Interviewer: The target is a gamma-glutamylcyclotransferase family protein from Pentapetalae.

Target sequence: MEMRERNEETKPTRSLIFSYGTLKRGFANHVLMQDLFSANDAVFLGAYSTVADLPLVCGPHGVPFLLNLPGSGRHRIRGELYAVSPRGLARIDELEGITLGHYERLPIQLRAERGVKGDCFGGGGAVVEAEAYYAHRSFAEEMWQRKGKVGFGEYTATEAGEYVRRNARPKERSFLEEIRLFVSSPSSSSS

Starting minibinder: QKESEDEEFREEMEELMENLREFIQRFAKNAGSDGYDSPEAEENFEFFLEFFAKQLIALEKERQ

Structure prediction before any mutation:
Amino acid sequence: MEMRERNEETKPTRSLIFSYGTLKRGFANHVLMQDLFSANDAVFLGAYSTVADLPLVCGPHGVPFLLNLPGSGRHRIRGELYAVSPRGLARIDELEGITLGHYERLPIQLRAERGVKGDCFGGGGAVVEAEAYYAHRSFAEEMWQRKGKVGFGEYTATEAGEYVRRNARPKERSFLEEIRLFVSSPSSSSS
Amino acid sequence: QKESEDEEFREEMEELMENLREFIQRFAKNAGSDGYDSPEAEENFEFFLEFFAKQLIALEKERQ
């Protein structure tokens, strides 16, 4: 196959993005992915799980946070893998509040979910190098402590039941301020 | 054993084929508009096929 754009040294590349939260099919922000599909700025690549155990918790307003805390967590995280154009990536970065200190886009290793079926420690299948949106480092460890070091392996409809869309949240504080207040309060029993 | 490994291979293959089917459905849906001929559509198609092929090769190597 011969394509004219293949002669460009700085040609666009697709980024691999792992979604574990509200961008997933059936969740509140998936409409962004549908817009990207329509523009050919994204394509769904399948269901994937993290190679490592990682903490996944919900913070204020039921917002899911994957925590970049090596050696922590008790679950491989289930999610979805997408290939996105540079244009699509910019839109997802904006939604994830990269410049607002909500999330950081950082590397993650994945395996196809069914490719690791029944083999949690022997792992076959190719490891896929991708990126995921982790909770910003400024609050990740405090979030883990606040949640009593108890997370879950998948953001399902059960976890999403507490999700509050951005436009329905109180306007007295920024989301980052709400996170800071949340992590500084006394730990409560798990919900 | 060998029967359990063959079943696991079958399930993994079924998942890959489902991913392919879903891709084709989305691509055909977009092709019902003029987006089918865009450079972005060509890049998506080429990327997916290369990725899918790599997954098939990795799955076949696991069986070996």
């Amino acid at each position: 196959m011969e394509m004219r754009e293949r002669n460009e040294e700085t040609k666009p590349t697709r980024s691999l993005i792992f979604s574990y939260g509200t961008l997933k099919r059936g969740f509140a922000n998936h409409v962004l992915m549908q817009d990207l599909f329509s523009a050919n700025d994204a394509v769904f690549l399948g269901a994937y799980s993290t190679v490592a155990d990682l903490p996944l918790v919900c913070g204020p307003h039921g917002v899911p946070f994957l925590l970049n805390l090596p050696g922590s967590g008790r679950h491989r995280i289930r999610g979805e893998l997408y290939a996105v154009s540079p244009r699509g990536l910019a839109r997802i970065d904006e939604l994830e509040g990269i410049t607002l200190g909500h999330y950081e886009r950082l590397p993650i290793q994945l395996r196809a979910e069914r490719g690791v079926k029944g083999d949690c420690f022997g792992g076959g299948g190719a490891v896929v190098e991708a990126e995921a949106y982790y909770a910003h480092r400024s609050f990740a460890e405090e979030m883990w402590q606040r949640k009593g070091k108890v997370g879950f392996g998948e953001y399902t409809a059960t976890e999403a039941g507490e999700y509050v869309r951005r436009n329905a949240r109180p306007k007295e504080r920024s989301f980052l301020e709400e996170i800071r207040l949340f992590v500084s309060s006394p730990s409560s029993s798990s919900s | 054993q060998k029967e359990s490994e063959d079943e696991e291979f079958r399930e993994e293959m079924e998942e890959l084929m489902e991913n392919l089917r879903e891709f084709i459905q989305r691509f055909a849906k977009n092709a019902g508009s003029d987006g089918y001929d865009s450079p972005e559509a060509e890049e998506n198609f080429e990327f997916f096929l290369e990725f899918f092929a790599k997954q098939l090769i990795a799955l076949e190597k696991e069986r070996q």

Designer: Every structure and binding outcome here is computed from a model of the complex, not measured.

Interviewer: What does D34N do in the binder's first helix?

Designer: D34 has no steady contact with the target. The replacement is predicted to be helpful, and this variant becomes the template. N34 makes no steady contact either, so contacts don't explain the gain, though removing a negative charge may matter.

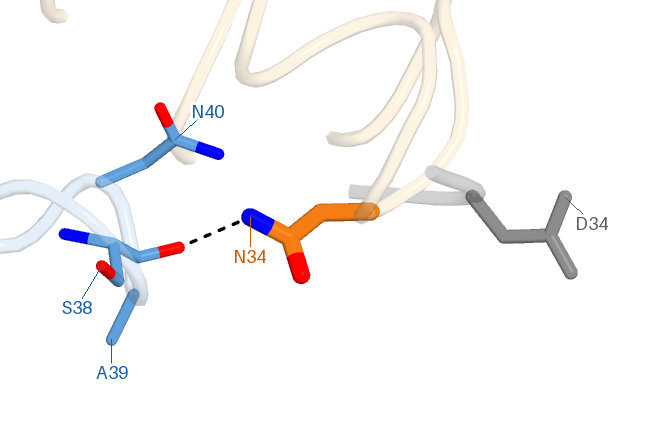
D34N near target S38, A39 and N40, with the old side chain gray, the new one orange and target residues blue. The close-ups each come from a single predicted structure, whose polar contacts are dashed; the text goes by what most predictions agree on, which may be fewer bonds.

Interviewer: What about E11L with E12D, in the same helix?

Designer: E11 has no lasting partner, while E12 forms a salt bridge with target R114. Predicted binding is much stronger, and both replacements enter the template. L11 lies against R114, and D12 keeps the bridge while adding a hydrogen bond to the target's G124 backbone. Binder Q55, A58 and L59 also gain contacts along target G124 to A126. Leucine may suit arginine's hydrocarbon stem, but neither replacement can be credited alone.

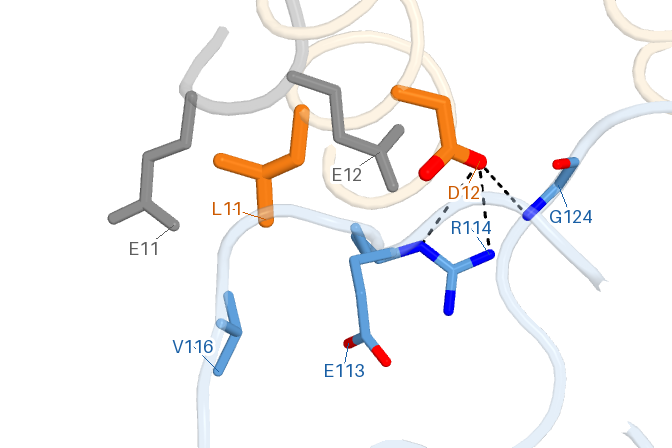
E11L and E12D with target E113, R114, V116 and G124.

Interviewer: How do E18R, R26S and Q55E fare together?

Designer: E18 has no steady partner, R26 rests on target F37, and Q55, in the second helix, hydrogen-bonds to the target's A126 backbone. The variant ranks far lower and is dropped. It has no reliable modelled arrangement, so the loss can't be traced to one replacement.

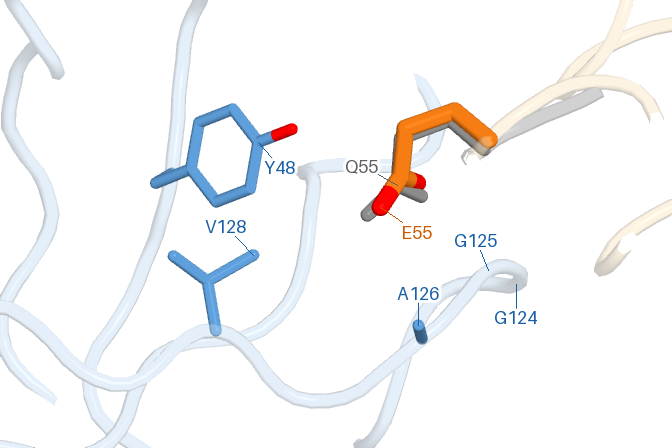
Q55E, laid onto the template's pose, near target Y48, A126 and V128.

Interviewer: And E8N, D37E and S38Q?

Designer: E8 touches target R114. In the binder's loop, D37 has no regular contact and S38 only grazes target N40. The set is predicted to be very harmful. None of the new residues holds a steady contact, and the binder shifts, losing the L11 contact with target R114 and hydrogen bonds from D12 and N19. Removing a negative charge near that arginine may contribute.

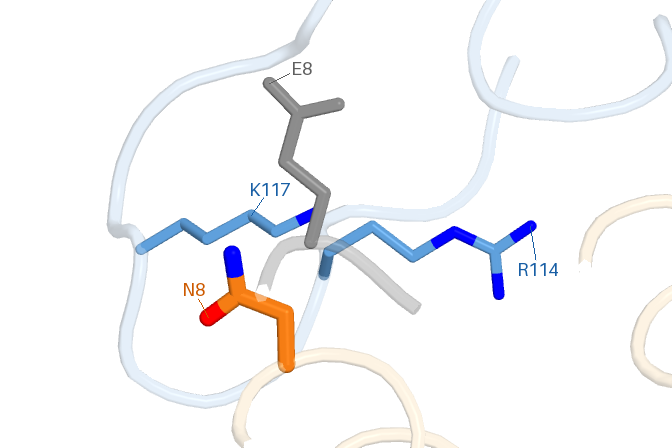
E8N with target R114 and K117.

Interviewer: What happens with tryptophans, as N19W, F23W and E46W?

Designer: N19 hydrogen-bonds to the target's L45 backbone, F23 sits against target V43, and E46 just brushes target R6. These are predicted to destabilize the complex severely, and no trustworthy placement emerges. The large rings may not fit along the target's strand.

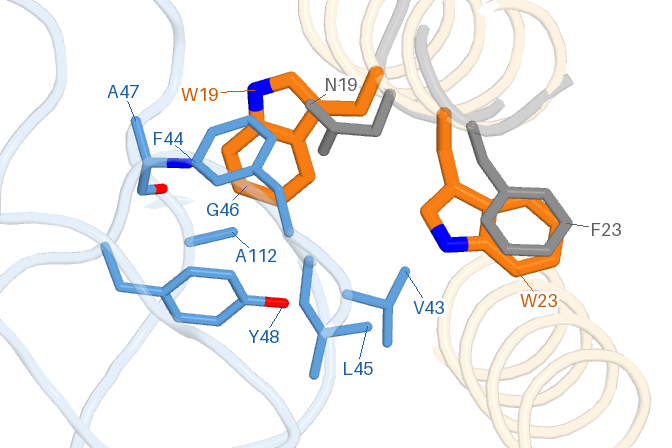
N19W and F23W, laid onto the template's pose, beside target V43 to Y48.

Interviewer: What does N44T do in the second helix?

Designer: N44 hydrogen-bonds to target R14 and the backbone of target N40 and A42, and touches V43. The replacement is predicted to be harmless but no improvement, so the template stays. T44 keeps all of this except the A42 bond, suggesting that a small polar side chain can do most of the job.

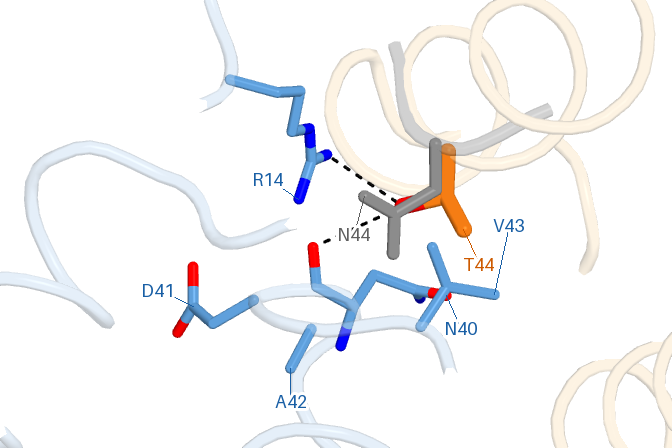
N44T with target R14, N40, A42 and V43.

Interviewer: And L59R, farther along that helix?

Designer: L59 lies against target G124 and G125. Predicted binding is far weaker, with no dependable pose to inspect. Glycines leave backbone exposed for a leucine to cover, and a long, charged arginine may fit poorly there, especially with target R114 nearby.

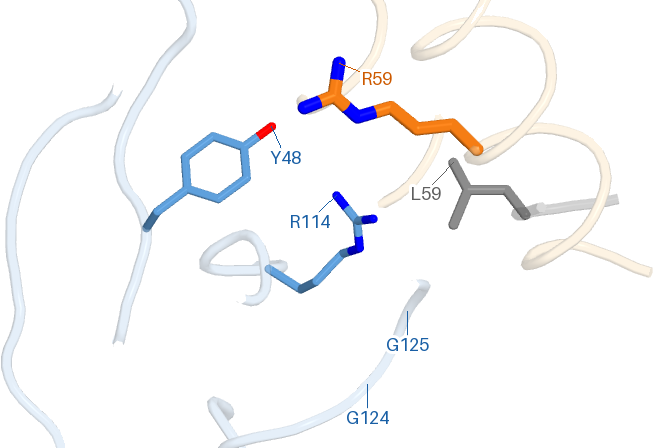
L59R near target Y48, R114, G124 and G125.

Interviewer: How about R26P, F47S and A58T?

Designer: R26 contacts target F37, F47 nestles among target R14, L16 and A83, and A58 meets target G125 and A126. The combination is predicted to be severely damaging, and its placement is uncertain. Proline can break a helix, serine gives up a large nonpolar surface, and threonine may crowd a close contact. Any could be responsible.

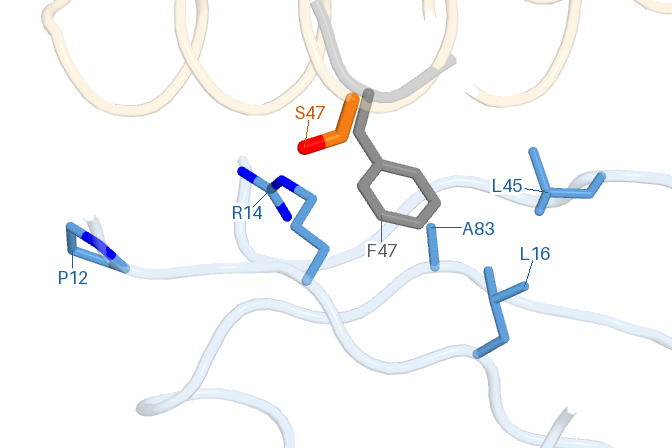
F47S near target R14, L16, L45 and A83.

Interviewer: What comes of E8P, F23Y and Y36W?

Designer: E8 touches target R114, F23 touches target V43, and the loop residue Y36 has no steady partner. This variant ranks much lower, without a credible pose. Proline could disturb the first helix, or tyrosine's hydroxyl could be awkward beside valine, but their effects can't be separated.

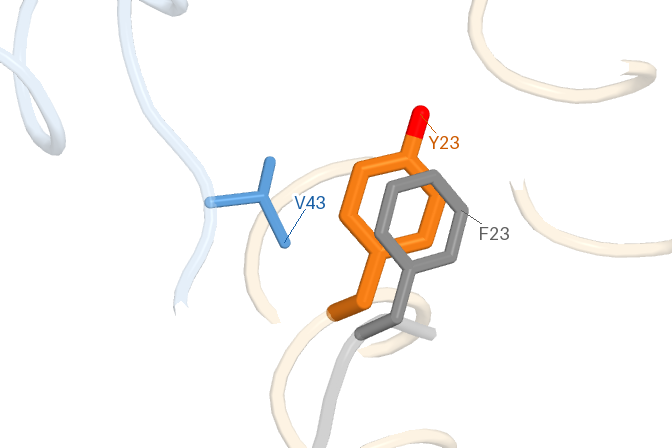
F23Y beside target V43.

Interviewer: What does Q55E do by itself?

Designer: Q55 rests on target A126 and hydrogen-bonds to its backbone. The replacement is predicted to be harmful. E55 instead hydrogen-bonds to target Y48 and forms a salt bridge with R114, while binder E8 and L11 lose that arginine. Glutamate lacks glutamine's hydrogen-bond donor and may compete for R114, so a new salt bridge need not be a net gain.

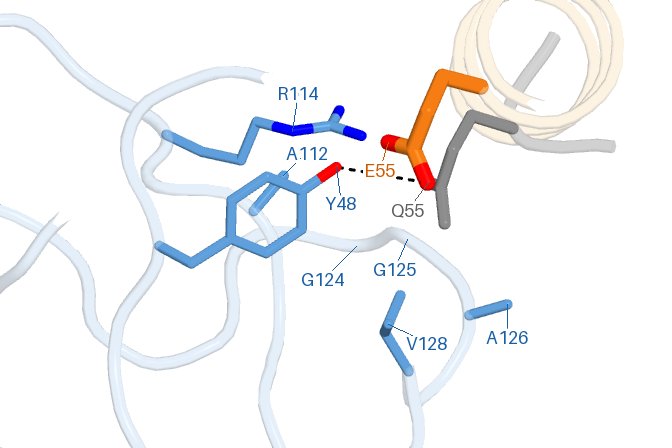
Q55E with target Y48, R114, A126 and V128.

Interviewer: And F23I, Y36A and F47I?

Designer: F23 meets target V43, Y36 has no lasting contact, and F47 covers target R14, L16 and A83. Predicted binding is weaker. I23 still reaches V43, A36 stays unengaged, and I47 trades L16 for target L45. The binder shifts, and L11, D12 and N19 lose contacts. Branched isoleucine may fill these spaces differently from a flat ring, though no replacement is isolated.

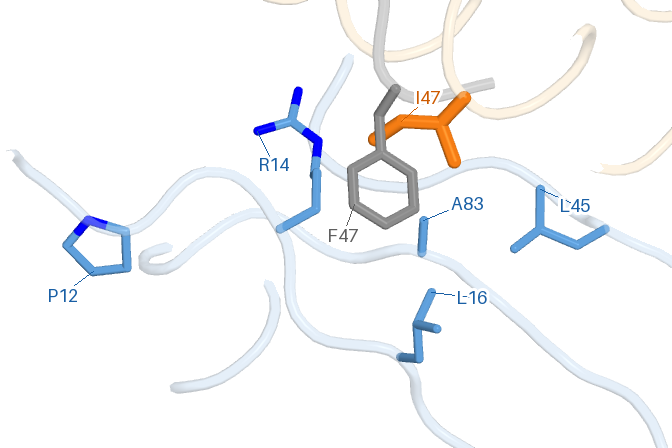
F47I with target R14, L16, L45 and A83.

Interviewer: What about F48L alone?

Designer: F48 leans on target L45. The replacement is predicted to destabilize the complex greatly. L48 touches target V43 and F121 instead, and the binder moves, again costing L11, D12 and N19 contacts. Being hydrophobic seems insufficient here, and the ring's size and shape probably help seat the binder.

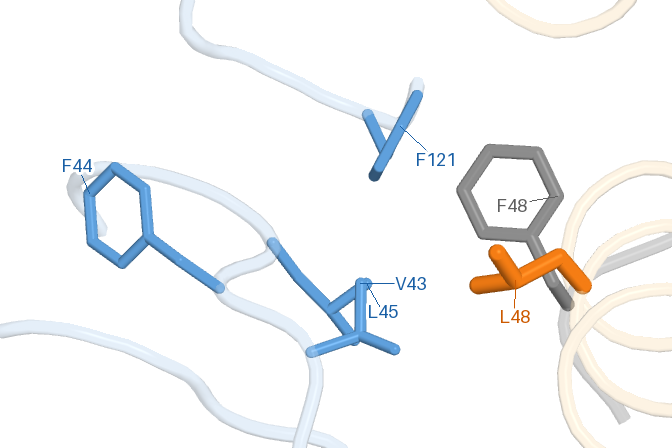
F48L with target V43, F44, L45 and F121.

Interviewer: How does the binder respond to E22V, A41I and E62K?

Designer: E22 forms a salt bridge with target R25 and touches F44. A41 skims target N40, and E62 contacts target G124 and hydrogen-bonds to the G125 backbone. The variant ranks far lower and has no convincing placement. Losing the bridge, adding bulk and reversing a charge are all plausible causes.

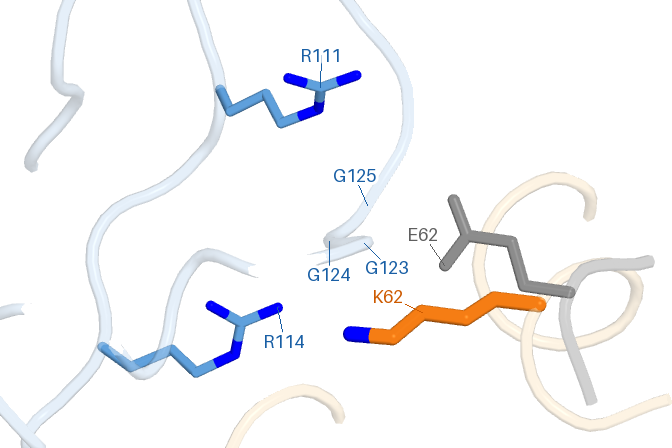
E62K near target R111, R114, G124 and G125.

Interviewer: And E40T, early in the second helix?

Designer: E40 touches target N40, and its backbone hydrogen-bonds to target R14. The replacement is predicted to be highly damaging. T40 keeps both interactions, so the local contacts don't explain this. Elsewhere, binder L11 loses target R114, and binder D12 and N44 each lose a backbone partner. Threonine may subtly alter the start of the helix.

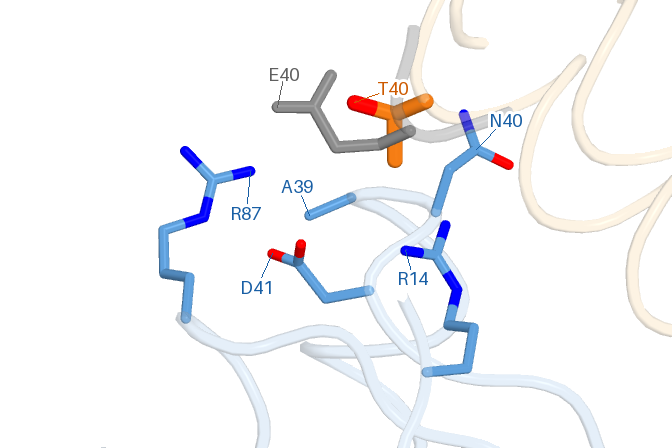
E40T with target R14, N40, D41 and R87.

Interviewer: What about E15A, N30Q and N44D?

Designer: E15 lightly touches target A47, E113 and G115, and N30 hydrogen-bonds to the target's F37 backbone. N44 bonds to target R14, N40 and A42. The set is predicted to be advantageous and becomes the template. A15 sits against target A112, Q30 bonds to the backbone of both F37 and A42, and D44 forms a salt bridge with R14. The binder shifts, bringing E7, E8 and L11 against target F121, although D12 and N19 give up hydrogen bonds. Glutamine's reach and aspartate's charge may both help, but the credit belongs to the set.

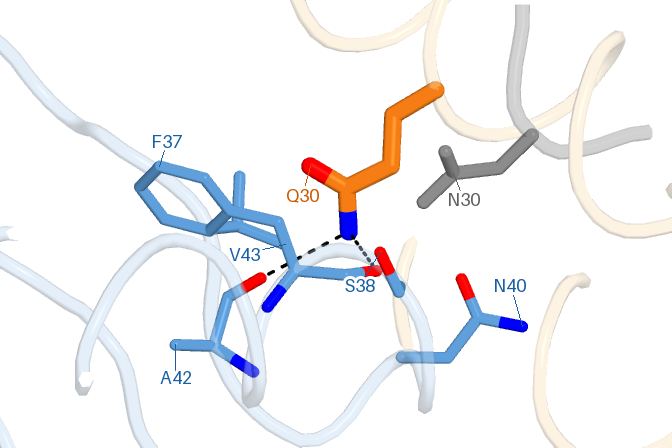
N30Q with target F37, S38, N40, A42 and V43.

Interviewer: What do F23A, E43D and E62M do to that template?

Designer: F23 contacts target V43 and L45, and E43 forms a salt bridge with target K11. E62 lies along target G124 and G125, bonding to the latter's backbone. Together they are predicted to be tolerated, without a gain, so the template stays. A23 touches target F44 and L45, D43 loses its partner, and M62 still meets G125. The ring and the bridge seem dispensable in this combination, though gains and losses could be cancelling.

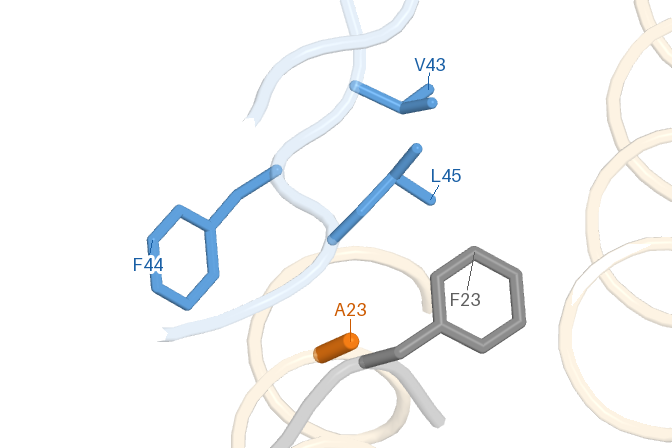
F23A with target V43, F44 and L45.

Interviewer: And E7V, near the binder's N-terminus?

Designer: E7 rests against target F121. Predicted binding is much weaker. V7 has no steady contact, and the binder shifts so that E8 and L11 also leave F121, with E8 turning to target R114. Valine is shorter and less favorable in a helix, which may unsettle this whole patch.

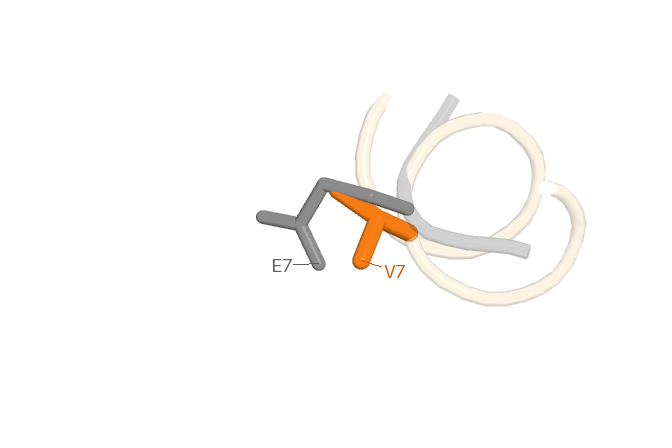
E7V, with the old binder laid onto the new pose and no target residue close enough to draw.

Interviewer: How do E8D and Q30L fare?

Designer: E8 touches target F121, while Q30 lies against target F37 and bonds to the backbone there and at A42. The pair is predicted to be harmful. D8 forms a salt bridge with target R114, but it and E7 no longer meet F121. L30 only grazes target F37 and N40, and binder N34 loses its bond to N40. Leucine's side chain cannot hydrogen-bond, but either replacement could account for the loss.

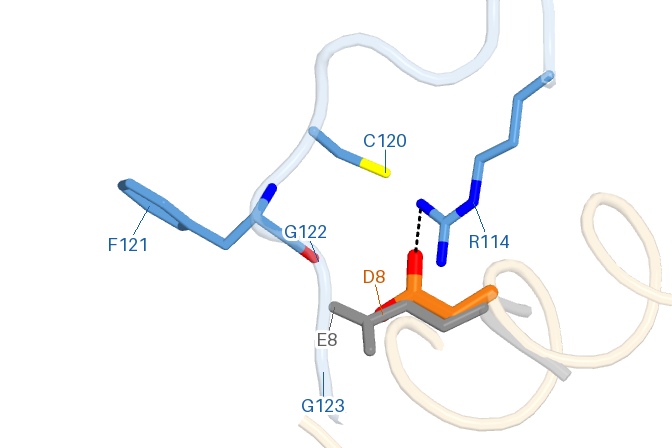
E8D with target R114, C120, F121 and G122.

Interviewer: Which design is best overall?

Designer: The template carrying E11L, E12D, E15A, N30Q, D34N and N44D. It ranks far higher than the start, and its predicted interface is confident.

Final sequence: QKESEDEEFRLDMEALMENLREFIQRFAKQAGSNGYDSPEAEEDFEFFLEFFAKQLIALEKERQ

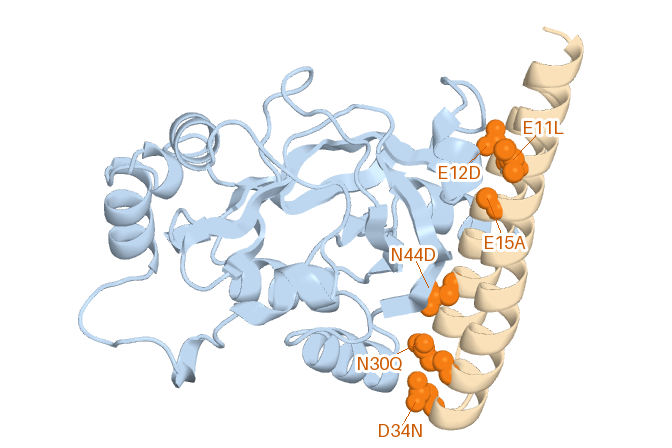
The whole final complex, with the target pale blue, the binder pale orange and side chains that differ from the start as orange spheres.

Interviewer: What does this target want from a binder?

Designer: The predictions favor a nonpolar center, with binder F47, F48 and F51 covering the target strands around L16, V43, L45 and Y48. The case for a ring is clearest at binder position 48, while position 23 can accept alanine in combination.

Around that center, they favor acidic side chains at binder positions 12, 22 and 44, facing target R114, R25 and R14. Amides at binder positions 19, 30, 34 and 55 supply hydrogen bonds, with N34 now reaching target F37, S38 and N40. Binder E7, E8 and L11 gather around target F121, A15 fits against A112, and A58 and L59 lie close to the glycine-rich loop. Several of these preferences rest on grouped replacements or modelled contacts alone.

The single replacements argue against valine at binder position 7, threonine at 40, leucine at 48, glutamate at 55 and arginine at 59. Prolines in the first helix and added tryptophans appear only in combinations that rank far lower. Above all, the predictions favor keeping both helices seated over gaining a salt bridge at the expense of neighboring contacts.